Biochemist: Which surface of the target does this nanobody cover?

Structural biologist: A mostly helical face, plus the amino-terminal tail, of a winged helix-turn-helix transcriptional regulator from the DPANN group. The structures and binding effects alike come from computation, not measurement.

Biochemist: Numbering runs sequentially along each chain, without an antibody scheme.

The target, possibly one domain of the protein, is: MIPKESAIENQALFERIRLISNPKRFKIIELTQENQLSITELSSKLKLAYNKCADYVKMLEQLRLIQKNKMGKEVRIRSKVKLSKNKIELG

The starting nanobody is: QVQLVESGGGLVQAGGSLRLSCAASGSDTGPFLMGWYRQAPGKQREVVATSDVMRTTNYADSVKGRFTISRDNDKNTVDLQMNNLKPEDTADYYCRASYITRSGGVISYWGQGTQVTVSS

Structure prediction before any mutation:
């Protein structure tokens, strides 16, 4: 049986929630609400190895929780979702 | 344009093994979900196995313990290792990749299919 589109949409929502439930992945969202940061800057702030941070950014991008913006020779990360006091707006 | 390229099908004796591979390309982001589906003659297409970006997997009950799905998020590939194949596994096997669009919706793409035939 092929899953209906609504089931795949629900799976996408579930995966977004699951992905951001990790504290460091959630911190990437927080840190990039107001500022665009590089992976180098994020890895430093999170105390992660560069490749681990790059993996987290890749996962977040695949679920469209962040976007990559090319700025000259550098790629910077910006959140695509809004955080407020007791909620996250997933777009 | 998103393209899915499948490989690895063929004819195999019961009890044998095959490995299917699928690579997705052509989008600004990678897929959030990849999986394998199959369709036997006269039957509806069914899910075989799926893998998400964190590599959490789901399997049809009929293949658990015999099939293993694996995913490479850097290459946007998904492989299906099929062991202890049975005649009942004979089908066209299709790769599927699902993406979140820029507007927040979901769109899925299918591969062209690869035939697996298991002889008794």
């Amino acid at each position: 049986m092929i899953p209906k589109e609504s089931a795949i949409e629900n799976q996408a929502l579930f995966e977004r929630i699951r992905l951001i439930s990790n504290p460091k992945r959630f911190k990437i969202i927080e840190l990039t609400q107001e500022n665009q940061l590089s992976i180098t800057e994020l890895s430093s702030k999170l105390k992660l190895a560069y490749n681990k941070c790059a993996d987290y950014v890749k996962m977040l991008e695949q679920l469209r929780l962040i976007q990559k913006n090319k700025m000259g020779k550098e790629v910077r990360i910006r959140s695509k979702v809004k955080l407020s006091k007791n909620k996250i707006e997933l777009g | 344009q998103v393209q899915l390229v499948e490989s690895g099908g063929g004819l195999v004796q019961a009890g044998g093994s095959l490995r299917l591979s699928c690579a997705a390309s052509g989008s600004d982001t990678g897929p959030f979900l990849m999986g394998w589906y199959r369709q036997a003659p006269g039957k509806q297409r069914e899910v075989v196995a799926t893998s998400d970006v964190m590599r959490t997997t789901n399997y049809a009950d009929s293949v658990k313990g015999r099939f293993t799905i694996s995913r490479d998020n850097d290459k946007n590939t998904v492989d299906l290792q099929m062991n202890n194949l049975k005649p009942e596994d004979t089908a066209d096997y299709y790769c599927r990749a699902s993406y979140i669009t820029r507007s927040g919706g979901v769109i899925s793409y299918w591969g062209q299919g690869t035939q697996v035939t298991v002889s008794s």

What does p.Thr29Ser + p.Arg96His do? In the binder, CDR1's Thr29 rests against target Glu61, and CDR3's Arg96 forms a salt bridge with target Glu5.

Structural biologist: Predicted binding is essentially unchanged, so the parent sequence stays. Ser29 hydrogen-bonds to target Arg64, while His96 only grazes target Pro3 and Ile8. Gains and losses may cancel.

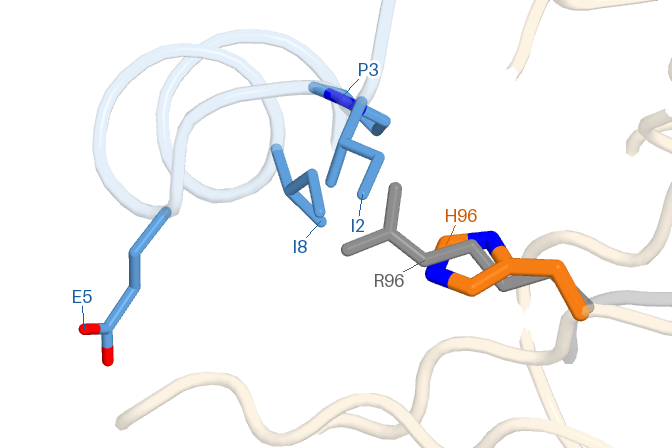
The p.Arg96His site, with the old side chain gray, the new one orange, and target Ile2, Pro3, Glu5 and Ile8 blue. Here and below, any dashes link polar atoms that lie close in one sampled model; the text counts only contacts that most of the models share.

Biochemist: And p.Arg96Thr alone, at that same salt bridge?

Structural biologist: It is predicted to impair binding. Thr96 makes no lasting contact. Histidine also loses the bridge, so threonine's shorter reach may matter, though the histidine comes with a second mutation.

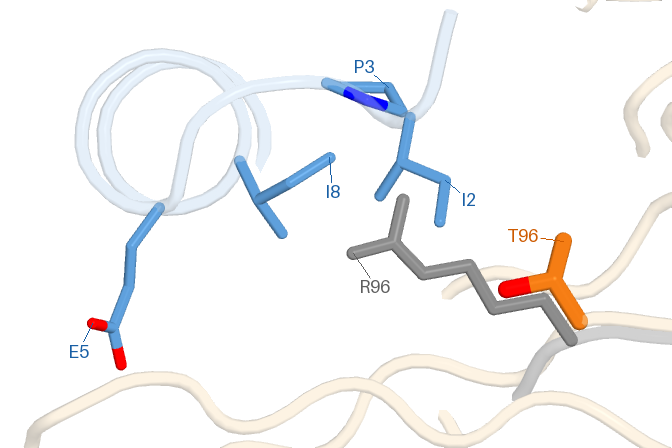
The p.Arg96Thr site with target Ile2, Pro3, Glu5 and Ile8.

Biochemist: CDR3's Thr101 has a backbone hydrogen bond with target Arg64. What about p.Thr101Asn?

Structural biologist: Predicted binding is improved, and this becomes the parent sequence. Asn101 keeps the same bond, so the contacts don't explain the gain.

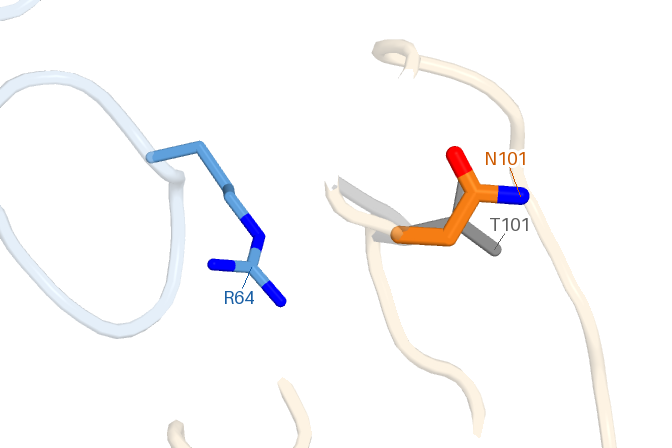
The p.Thr101Asn site with target Arg64.

Biochemist: And p.Asp52Tyr + p.Val106Tyr? CDR2's Asp52 pairs with target Arg18 but lies against the like-charged Glu15. CDR3's Val106 touches target Ile8 and Glu9.

Structural biologist: The mutant is computed to be about neutral and isn't kept. Tyr52 meets target Gln11 and Glu15, and Tyr106 meets target Glu9 and Ala12. Relieving the repulsion may offset losing the salt bridge.

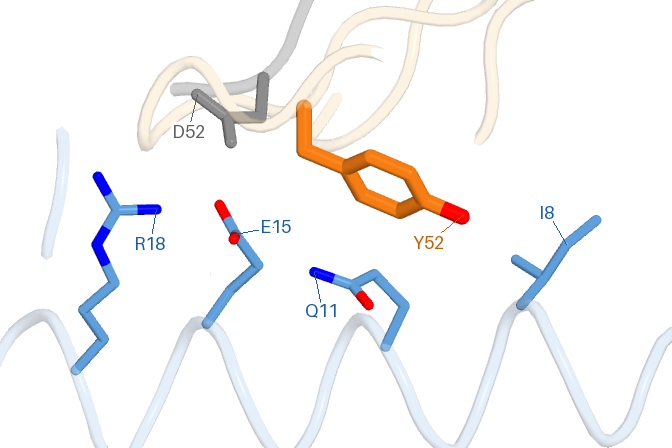
The p.Asp52Tyr site with target Gln11, Glu15 and Arg18.

Biochemist: What about p.Thr29Val + p.Ser98Asp? Thr29 touches target Glu61, and CDR3's Ser98 brushes target Ile8.

Structural biologist: The pair is predicted to boost binding and joins the parent sequence. Val29 lies against target Glu61 and Arg64, Asp98 settles against target Ile8, and framework Arg45 gains a backbone hydrogen bond with target Met1. Closer packing may help, but neither mutation can be credited alone.

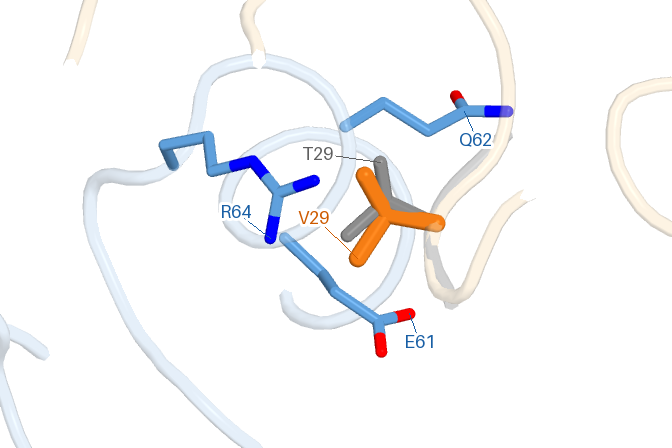
The p.Thr29Val site with target Glu61, Gln62 and Arg64.

Biochemist: CDR1's Gly30 hardly reaches target Gln62. How does p.Gly30Ser fare?

Structural biologist: Predicted binding is sharply reduced, and no reliable bound arrangement emerges. The loop may need glycine's backbone freedom, or lack room for a side chain.

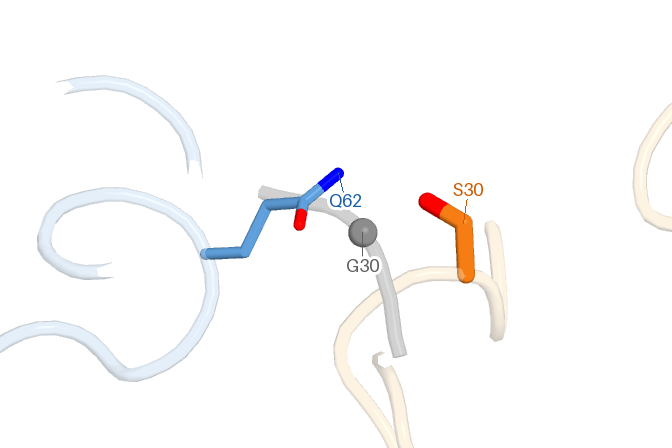
The p.Gly30Ser site with target Gln62.

Biochemist: And p.Arg96Glu + p.Ile100Met? Arg96 now rests on target Pro3. CDR3's Ile100 nestles among target Ala12, Leu63 and Arg64, with a backbone hydrogen bond to that arginine.

Structural biologist: This mutant is far less likely to bind, by the model, and cannot be placed with confidence. Reversing a charge near target Glu5 could cause repulsion, but methionine's part can't be separated.

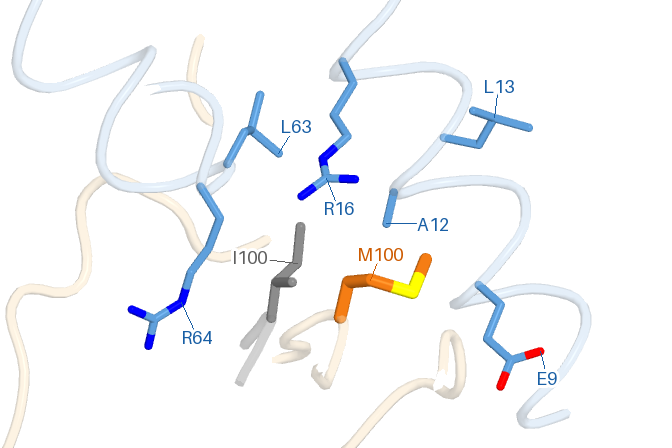
The p.Ile100Met site, overlaid on the parent's pose, with target Ala12, Arg16, Leu63 and Arg64.

Biochemist: What about p.Ile100Leu, starting from those same isoleucine contacts?

Structural biologist: Predicted binding is about the same, so isoleucine stays. Leu100 retains the packing and backbone bond, probably because it is similarly sized and hydrophobic.

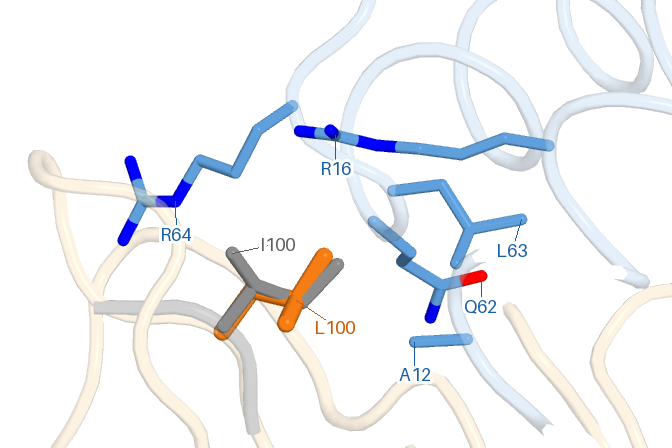
The p.Ile100Leu site with target Ala12, Leu63 and Arg64.

Biochemist: CDR3's Ser108 skims target Ile8. What does p.Ser108Tyr do?

Structural biologist: It is computed to be unfavorable. Tyr108 presses against Ile8, but binder Tyr37 and Arg96 lose target Pro3, and binder Arg45 loses its bond to target Met1. The ring may displace the target's tail.

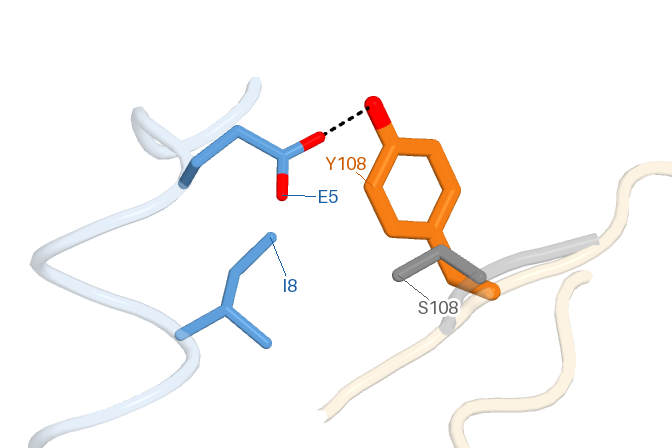
The p.Ser108Tyr site with target Glu5 and Ile8.

Biochemist: And p.Val29Ile + p.Gly30Glu? Val29 contacts target Glu61 and Arg64, while Gly30 grazes target Gln62.

Structural biologist: The pair is predicted to diminish binding greatly, leaving no dependable model of the complex. Given the serine result, losing glycine may suffice, though Ile29 could contribute.

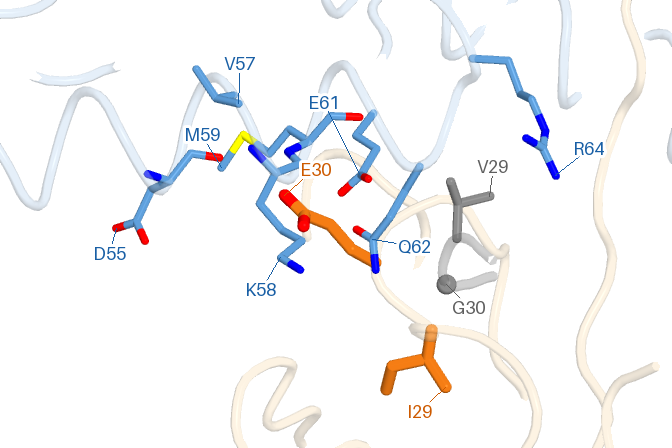
The p.Val29Ile + p.Gly30Glu sites, overlaid on the parent's pose, with target Lys58, Glu61, Gln62 and Arg64.

Biochemist: What about p.Asp28Ala + p.Gly105Arg? CDR1's Asp28 forms a salt bridge with target Arg64, and CDR3's Gly105 has no persistent contact.

Structural biologist: This is computed to be favorable and becomes the parent sequence. Neither new residue holds on to the target, so the cause is unclear. Elsewhere, binder Pro31 and Asn73 gain backbone hydrogen bonds with target Gln62 and Lys58 respectively, and binder Leu33 meets target Gln11, while some other contacts disappear. The loops may settle differently.

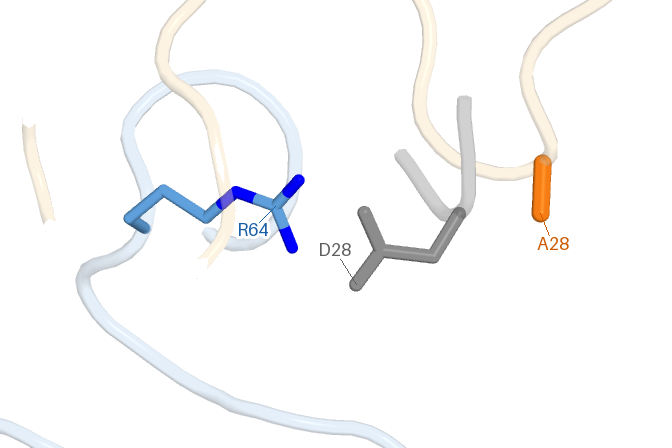
The p.Asp28Ala site with target Arg64.

Biochemist: Ile100 now lies against target Leu63 and Arg64, keeping its backbone bond. How does p.Ile100Gln fare?

Structural biologist: It is predicted to impair binding severely. Gln100 keeps the Arg64 contacts but loses Leu63, suggesting that a polar amide suits this hydrophobic patch poorly.

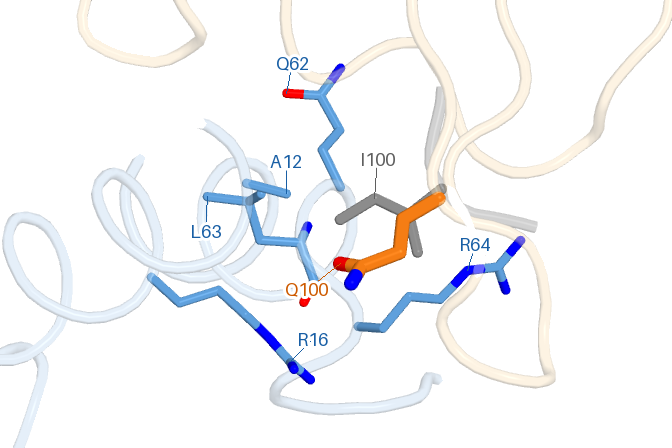
The p.Ile100Gln site with target Ala12, Leu63 and Arg64.

Biochemist: And p.Ile100Leu in this parent sequence, from the same contacts?

Structural biologist: Predicted binding is again essentially unchanged, and isoleucine remains. Leu100 preserves those contacts and adds target Ala12, which fits a preference for a branched hydrocarbon.

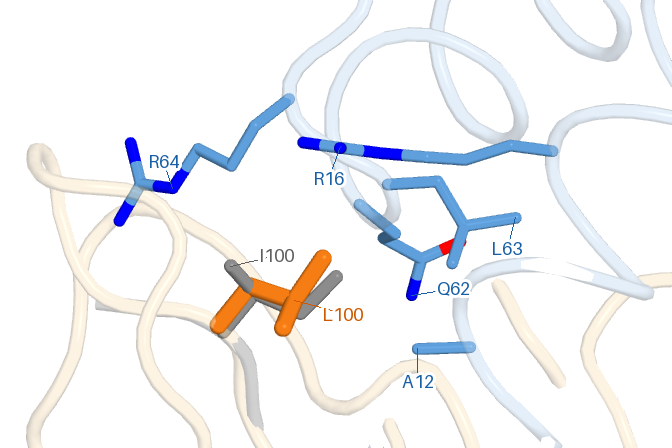
The p.Ile100Leu site with target Ala12, Arg16, Leu63 and Arg64.

Biochemist: What about p.Arg96Leu + p.Arg105Asn? Arg96 now only brushes target Ile2, Pro3 and Ile8, and Arg105 has no stable partner.

Structural biologist: Predicted binding is greatly reduced. Neither replacement makes a lasting contact, and binder Leu33 and Asp98 lose target Gln11 and Ile8 respectively. Removing two positive charges near an acidic stretch of helix may be responsible, but each mutation's share is unknown.

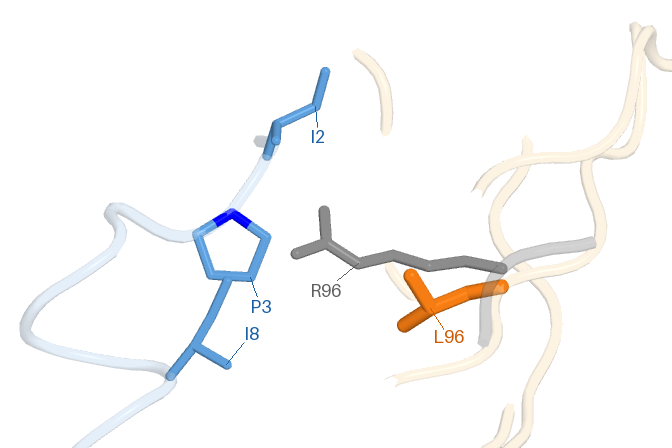
The p.Arg96Leu site with target Ile2, Pro3 and Ile8.

Biochemist: And p.Phe32Tyr + p.Thr56Glu? CDR1's Phe32 sits against target Ala12 and Leu63, and CDR2's Thr56 hydrogen-bonds to target Arg18.

Structural biologist: The mutant is less likely to bind, by the model. Tyr32 keeps both partners and Glu56 forms a salt bridge with Arg18, but contacts with target Ile8, Gln11 and Lys58 are lost elsewhere. Burying a hydroxyl may be costly, as may adding an acid near binder Asp52.

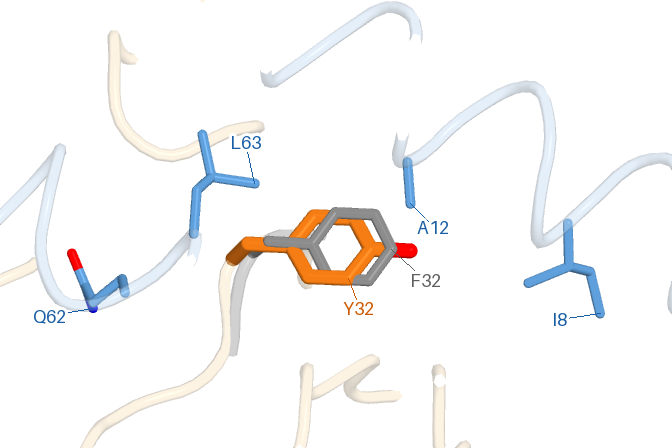
The p.Phe32Tyr site with target Ile8, Ala12 and Leu63.

Biochemist: Val106 leans on target Ile8 and Glu9. What does p.Val106Ala do?

Structural biologist: It is predicted to diminish binding. Ala106 touches both and adds a backbone hydrogen bond with Glu9, but probably buries less hydrophobic surface. That fits the larger tyrosine being tolerated in its double mutant.

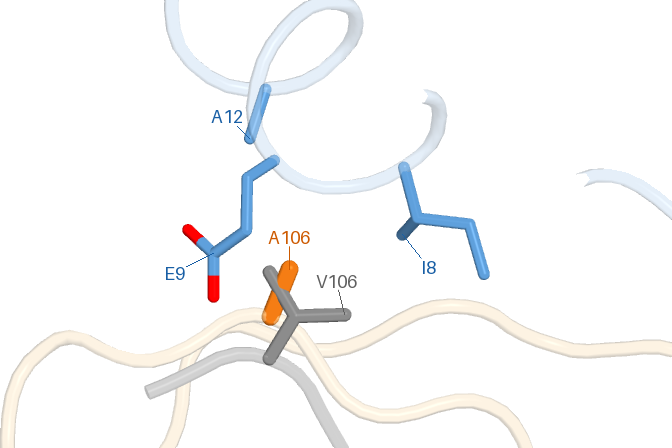
The p.Val106Ala site with target Ile8, Glu9 and Ala12.

Biochemist: And p.Val53Ser + p.Met54Thr in CDR2? Val53 contacts target Met59 and Gln62, and Met54 contacts target Arg18 and Leu19.

Structural biologist: The pair is computed to be roughly neutral and isn't kept. Ser53 hydrogen-bonds to target Glu15, while Thr54 bonds to target Arg18 and touches Met59. Polar contacts may compensate for lost packing.

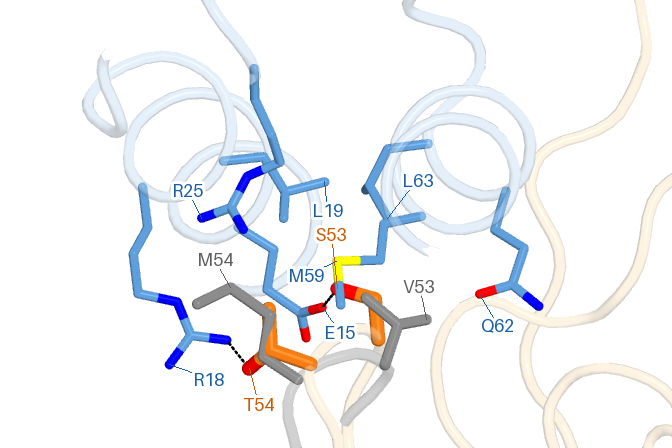
The p.Val53Ser + p.Met54Thr sites with target Glu15, Arg18, Leu19 and Met59.

Biochemist: Which design comes out best overall?

Structural biologist: The one carrying p.Asp28Ala + p.Thr29Val + p.Ser98Asp + p.Thr101Asn + p.Gly105Arg. Its predicted binding is greatly improved over the start, and its interface is modelled with confidence.

Its sequence is: QVQLVESGGGLVQAGGSLRLSCAASGSAVGPFLMGWYRQAPGKQREVVATSDVMRTTNYADSVKGRFTISRDNDKNTVDLQMNNLKPEDTADYYCRADYINRSGRVISYWGQGTQVTVSS

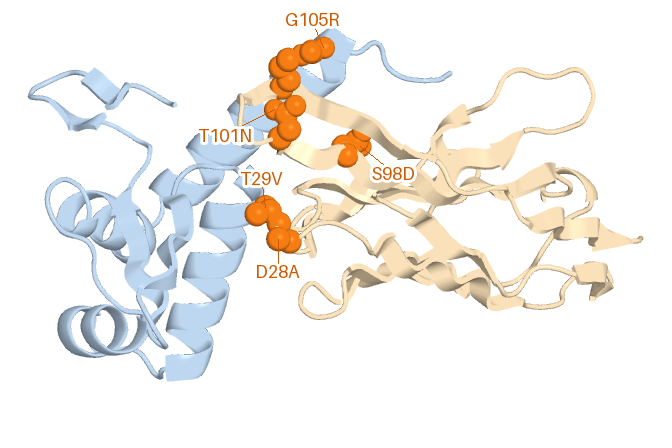
The final complex, with the target pale blue, the binder pale orange, and side chains that differ from the start as orange spheres.

Biochemist: So what does this target want from a binder?

Structural biologist: The predictions favor hydrophobic cover of target Ala12, Leu63 and Ile8. On the binder, that means isoleucine or leucine at 100, probably phenylalanine at 32, and more bulk than alanine at 106. Binder positions 100 and 101 hold target Arg64 through backbone bonds, with asparagine preferred to threonine at 101. CDR2 engages target Glu15 and Arg18 and accepts more varied chemistry, while framework Tyr37, Arg45 and Trp110 hold the target's tail.

They also favor keeping binder Gly30 and Arg96, despite their sparse final contacts. Val29 with Asp98, and Ala28 with Arg105, are supported only as pairs. They disfavor replacing Gly30, putting glutamine at 100 or tyrosine at 108, and removing the arginines at 96 and 105 together.